Substitutions in a nanobody against a cyanobacterial dehydrogenase domain

The target is a UDP-glucose/GDP-mannose dehydrogenase C-terminal domain-containing protein from Cyanophyceae.

Target sequence: MIAVDKLQQSLKILKGKTIGLLGLTFKPDTDDMRDAPSLDLIQELNRLGAKVKAYDPIISQSGMRHGLTGVVVETDPERLADGCDALVLVTDWKQFEKLDYGKMAKSMEHNLFVDGRNFCDRKELEAAGFQYVGIGH

Starting nanobody, numbered sequentially along the chain: QVQLQESGGGLVQPGGSLRLSCAASGSISGLYFMGWYRQAPGKQREPVAISTNYGFKLYAEPVKGRFTISRDNAQNKVYLQMNSLKPEDTAVYYCWLFDPDSDDPSWGQGTQVTVSS

The two are predicted to dock like this:
Amino acid sequence: MIAVDKLQQSLKILKGKTIGLLGLTFKPDTDDMRDAPSLDLIQELNRLGAKVKAYDPIISQSGMRHGLTGVVVETDPERLADGCDALVLVTDWKQFEKLDYGKMAKSMEHNLFVDGRNFCDRKELEAAGFQYVGIGH
Amino acid sequence: QVQLQESGGGLVQPGGSLRLSCAASGSISGLYFMGWYRQAPGKQREPVAISTNYGFKLYAEPVKGRFTISRDNAQNKVYLQMNSLKPEDTAVYYCWLFDPDSDDPSWGQGTQVTVSS
């Protein structure tokens, strides 16, 4: 998994780390996340000893989490970052462009941002204090 | 603003079927979710079924296999086909619309479903 490789390159050992996922559900036109890549990501992170938190507009708003194990679902996307060692953008929801990344970076243990969609603005994230890592760069 | 108009509730015997409809009007973005919540007397409102305008669907465990959500995207409508109804399905059913870019869901006024012999 490319996202796990990027996390390991920066954080080294993931055991005991907390990883925040921005998004869980799929948009129809995203080829690399269509079936269940977020579930595979959660499972692999758990297997490596990481704690996983997530926010997704559908899952968080509805509270419906059937078959979704090994992850803590947050209801506030800006609170997702609290205590995280990294954030991973999984789904390119437009609302994720509007988050206060400066505030989020201040609440994190390590300011790593892995952009699994190359969706966010690198300069904006770096100015907010993140180490930005895209996929395919 | 989005307005939601529900229909199709009523009284039905156990084992029976009902089909709920909800029509959305107003300013709706290109990506949005519609669905159904329900609230039984003395209980909190709970989700029942949710559908995206691209066909992704979620169901609450108690209704899985009995209820089917479907959409007519051309008319901005969502339907809930409720089969094999049980007395515990008795509730007010609310249409729900969520635009993930706004974080503010819209709610219908509700339609009563009563399952009783």

All structures and binding outcomes here are computed predictions, not measurements.

Trial 1 makes Y54V in CDR2 and D101F in CDR3. Y54 rests on target P28, while D101 lies against target K94 and hydrogen-bonds to the backbone of K94 and Q95. The variant ranks worse and has no reliable pose. Losing a ring and those hydrogen bonds together may cost too much.

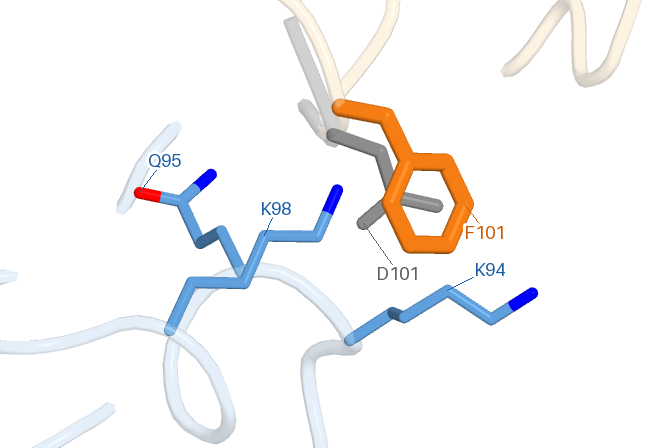
D101F overlaid on the earlier pose near target K94, Q95 and K98, with the old side chain gray, the new one orange and target residues blue. Only one of the repeated predictions is pictured each time, with dashes for its possible hydrogen bonds; a bond that most other predictions lack is treated as absent in the text.

Trial 2 combines F33G in CDR1 with D101Y and D103M in CDR3. F33 packs against target I58 and W93, D101 holds the target backbone, and D103 has no steady partner. Predicted affinity is far higher, and this becomes the best design so far. M103 meets target Q61, while G33 only grazes I58 and Y101 only grazes K94. Binder F56 gains target L39, and binder L58 gains G67 and L68. Removing the ring at 33 may let CDR2 settle closer, though no substitution is tested alone.

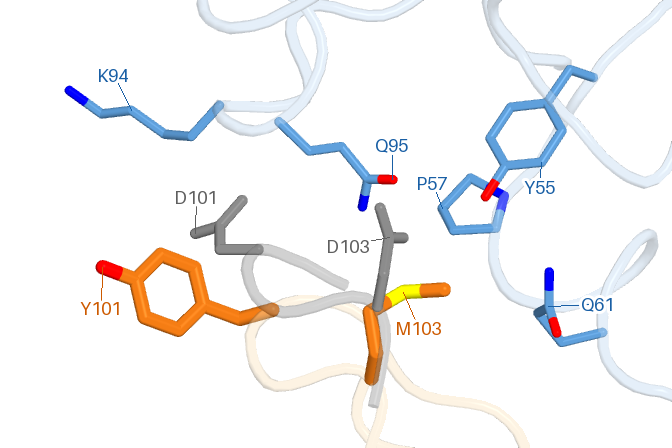
D101Y and D103M with target Y55, P57, Q61, K94 and Q95.

Trial 3 tries Y32K, G33T and Y54L. Y32 and G33 brush target I58, and Y54 now lies against target T25 and W93. Computed binding goes down sharply, with no dependable pose. Threonine may crowd the space glycine leaves, and leucine lacks tyrosine's flat face.

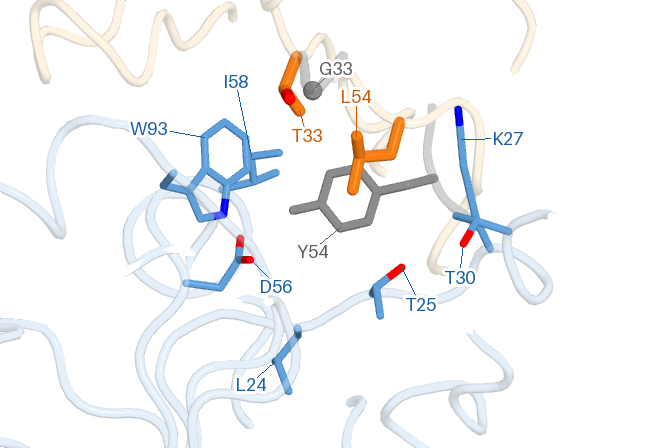
Y54L and G33T near target T25, I58 and W93.

Trial 4 makes F56M and K57T in CDR2, and P105E in CDR3. F56 sits among target L24, L39, I59 and L68; K57 and P105 have no steady contacts. The variant ranks better, and all three substitutions are carried forward. M56 keeps L39 and I59, T57 stays free, and E105 hydrogen-bonds to target Q61. Elsewhere, binder Y37, T52 and E61 gain target S62, T25 and H66, respectively. Glutamate suits the amide of Q61, and flexible methionine may fit the hydrophobic patch more easily.

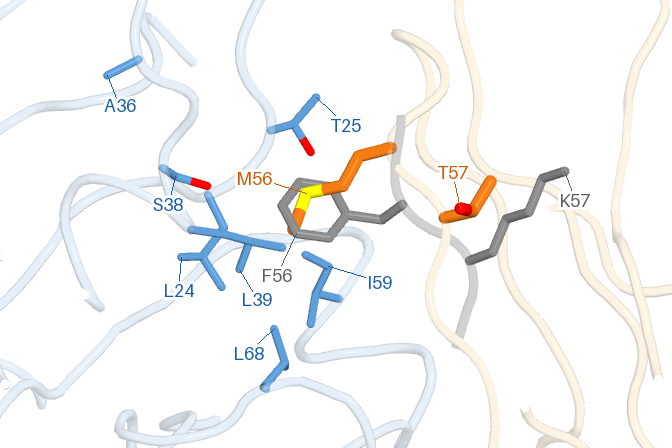
F56M and K57T near target L24, L39, I59 and L68.

Trial 5 pairs L31D in CDR1 with N53R in CDR2. L31 has no lasting contact at this stage, and N53 touches target I58 and W93. This design is expected to be a stronger binder and becomes the best design so far. R53 forms a salt bridge with target D92 and lies against W93, which D31 also touches. Binder M56 gains target T25 and Y101 gains Q95, while T52 loses T25 and I59. The charge pair is a plausible cause, although D31 may contribute.

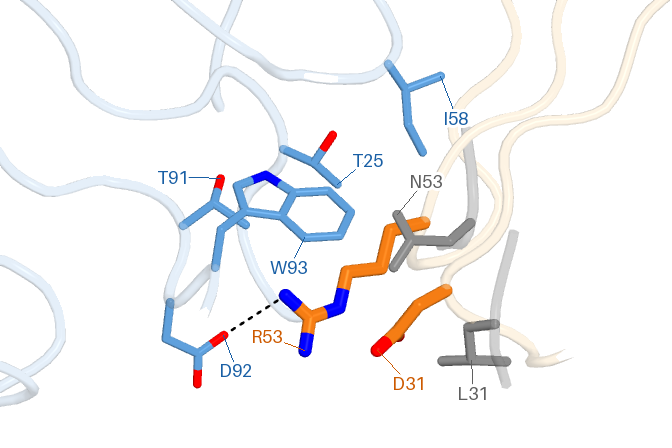
N53R and L31D near target I58, D92 and W93.

Trial 6 introduces G33S, I50V and Y59V. G33 skims target I58, I50 packs against target S62 and M64, and Y59 lightly touches M64 and H66. The variant ranks far worse and cannot be placed with confidence. Shortening I50 could loosen the packing on M64, while serine could crowd position 33.

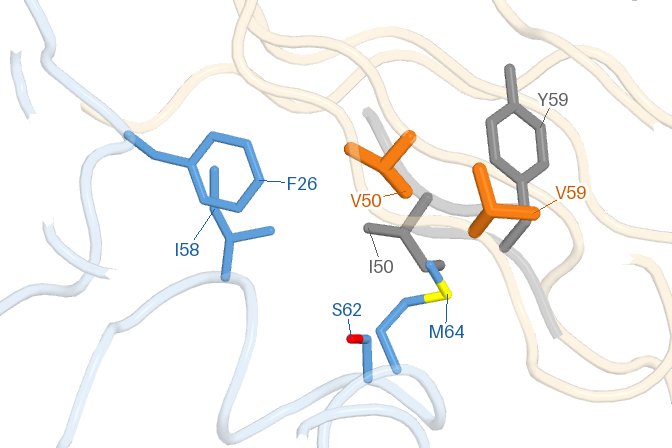
I50V and Y59V near target I58, S62 and M64.

Trial 7 makes L58R, P100A and Y101H. Binder L58 nestles among target I59, M64 and L68. P100 contacts target P57, I58 and W93, with a backbone hydrogen bond to Q95, and Y101 covers W93, K94 and Q95. Predicted affinity is much lower, and no trustworthy pose emerges. Arginine probably suits the hydrophobic patch poorly, and the smaller CDR3 residues offer less packing surface.

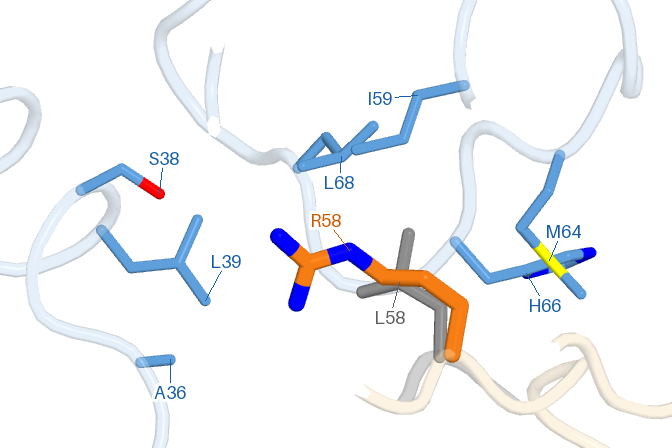
L58R overlaid on the earlier pose near target I59, M64 and L68.

Trial 8 combines G33S, R53D and Y101A. G33 sits at the edge of target I58, R53 pairs with target D92, and Y101 rests on W93 through Q95. Computed binding goes down steeply. S33 still grazes I58, D53 only brushes I58 and W93, and A101 has no steady contact. Binder Y54 gains target W93 but loses F26, and D31 loses W93. Replacing the salt bridge with a like charge, while removing a ring, likely explains much of the drop.

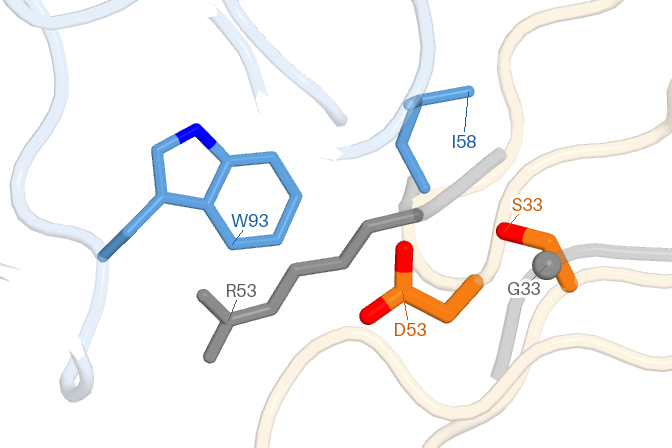
R53D and G33S near target I58 and W93, with the old binder overlaid on the new pose.

Trial 9 tests G33P and T52S. Both original residues meet target I58, G33 faintly and T52 more firmly. The design is expected to be a much weaker binder, and its placement is uncertain. Proline restricts a backbone that glycine leaves flexible, and serine lacks threonine's methyl group; either could disturb the fit around I58.

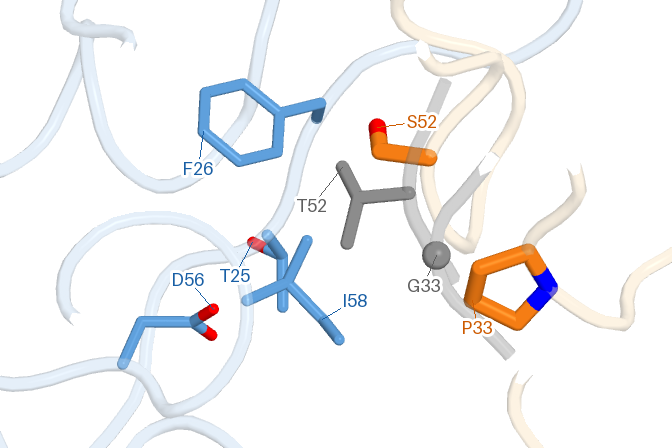
T52S and G33P near target T25, F26, D56 and I58.

Trial 10 makes R53E, L58Y and F98L. R53 bridges to target D92, L58 touches target I59, M64 and L68, and F98 in CDR3 lies across target P57, I58 and Q61. It ranks far worse. E53 merely skims I58, Y58 loses M64, and L98 loses P57, although binder M103 regains Q61. An acid at 53 again removes the salt bridge, and thinner hydrophobic packing probably adds to the cost.

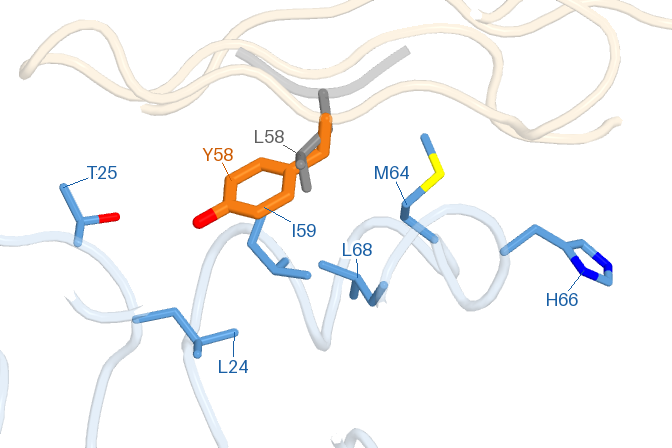
L58Y near target I59, M64, H66 and L68.

Trial 11 brings together Y54S, F98Y and P100I. In the best design so far, Y54 spans target T25 through P28 and hydrogen-bonds to D92, while F98 and P100 share target P57 and I58. Predicted affinity is far lower, without a credible pose. Serine cannot cover the loop as tyrosine does, and replacing proline may reshape CDR3.

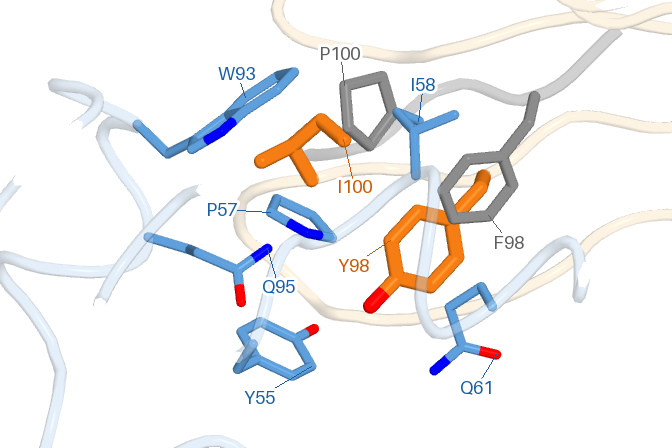
P100I and F98Y near target P57, I58, Q61 and W93.

Trial 12 pairs F98W with E105K. F98 contacts target P57, I58 and Q61, and E105 hydrogen-bonds to that same glutamine. Computed binding goes down a long way, and the pose is unresolved. Tryptophan may be too bulky here, and lysine cannot accept a hydrogen bond as glutamate does.

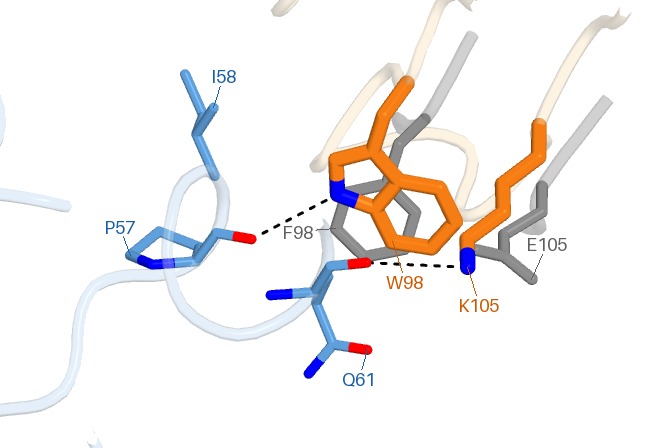
F98W and E105K with target P57, I58 and Q61.

Trial 13 makes G33Y, F98Y and Y101D. G33 and F98 both border target I58, and Y101 lies along target W93, K94 and Q95. The variant ranks far worse, with no convincing binding geometry. It restores a ring at 33 and the acid at 101, largely undoing trial 2, though the hydroxyl added at 98 could also interfere.

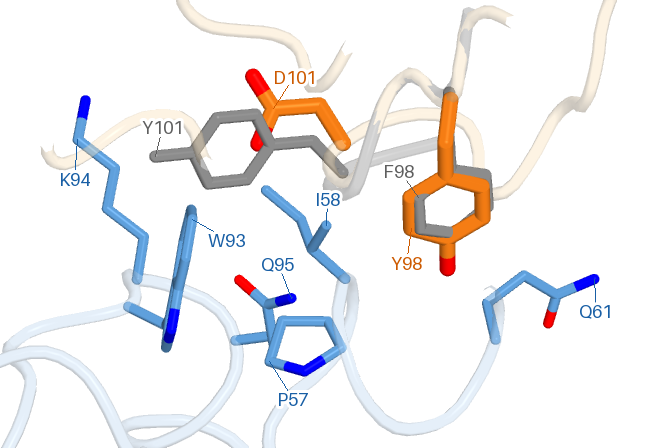
F98Y and Y101D overlaid on the earlier pose near target P57, Q61, W93 and K94.

Trial 14 tries I50L, R53F and Y59V. I50 touches target S62 and M64, R53 engages target D92 and W93, and Y59 brushes M64 and H66. A weaker binder is expected. L50 keeps its partners and adds target I58 and I59, but F53 has no steady contact and V59 only grazes M64. Binder Y54 and M56 both lose target T25. The extra packing at 50 apparently cannot offset these losses, including the salt bridge.

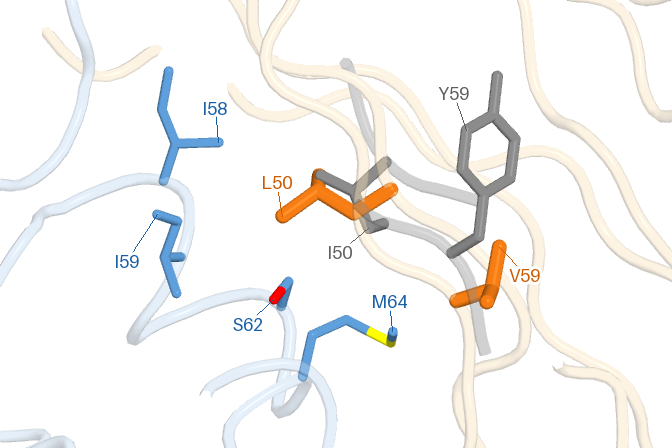
I50L and Y59V with target I58, I59, S62 and M64.

Trial 15 combines Y32M, M56K and Y59T. Y32 lightly meets target I58, Y59 skims target M64 and H66, and M56 packs against target T25 and I59. Predicted affinity is much lower, and no pose is well supported. A charge beside hydrophobic I59 is a likely problem, since the other two positions make only faint contact.

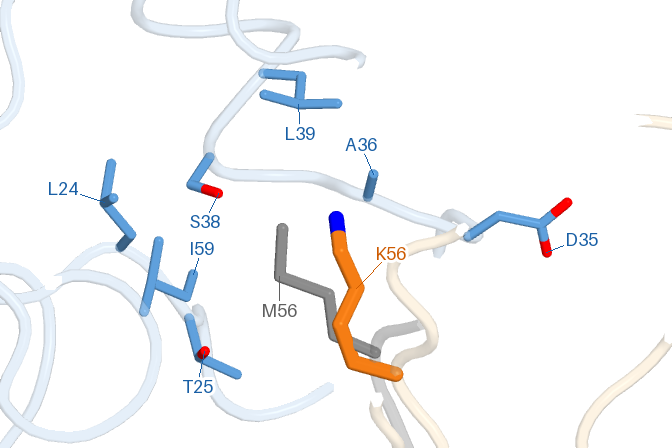
M56K overlaid on the earlier pose near target L24, T25, L39 and I59.

Trial 16 makes R53S, Y54V and Y59T. R53 and Y54 both bond to target D92, Y54 also covers target T25 through P28, and Y59 lies at the fringe of M64 and H66. The variant ranks worse. S53 and V54 touch only P28, and T59 grazes M64. Binder D31, I50 and T52 pick up target K27, I59 and T25, respectively, but these seem a poor exchange for both links to D92.

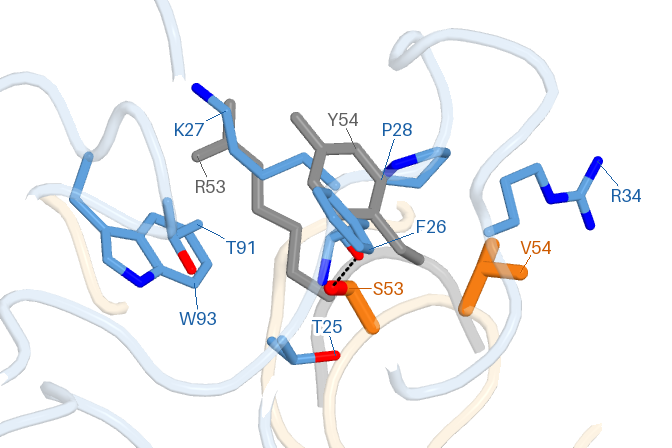
Y54V and R53S near target T25, F26, K27 and P28.

The best design overall comes from trial 5 and carries L31D, F33G, N53R, F56M, K57T, D101Y, D103M and P105E. It ranks far better than the start, and its predicted interface is confident.

Final sequence: QVQLQESGGGLVQPGGSLRLSCAASGSISGDYGMGWYRQAPGKQREPVAISTRYGMTLYAEPVKGRFTISRDNAQNKVYLQMNSLKPEDTAVYYCWLFDPYSMDESWGQGTQVTVSS

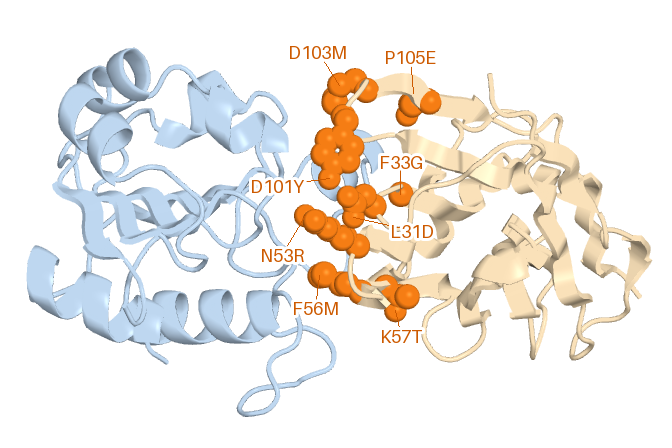
The final complex, with the target pale blue, the binder pale orange and side chains that differ from the start as orange spheres.

The predictions favor a binder that joins hydrophobic packing to well-placed polar bonds, though substitutions were always made in groups, so individual roles are inferred. In CDR2, they favor arginine at 53 for target D92 and W93, and tyrosine at 54 for D92 and the T25–P28 loop. Nonpolar I50, M56 and L58 suit the target surface around I59, M64 and L68. In CDR3, F98 and P100 cover target P57 and I58, Y101 lies along W93 through Q95, and glutamate at 105 accepts a hydrogen bond from Q61. Glycine is favored at binder position 33, beside target I58. The predictions argue against acids at 53, positive charges at 56, 58 or 105, smaller residues at 54 or 101, and replacing G33 or F98.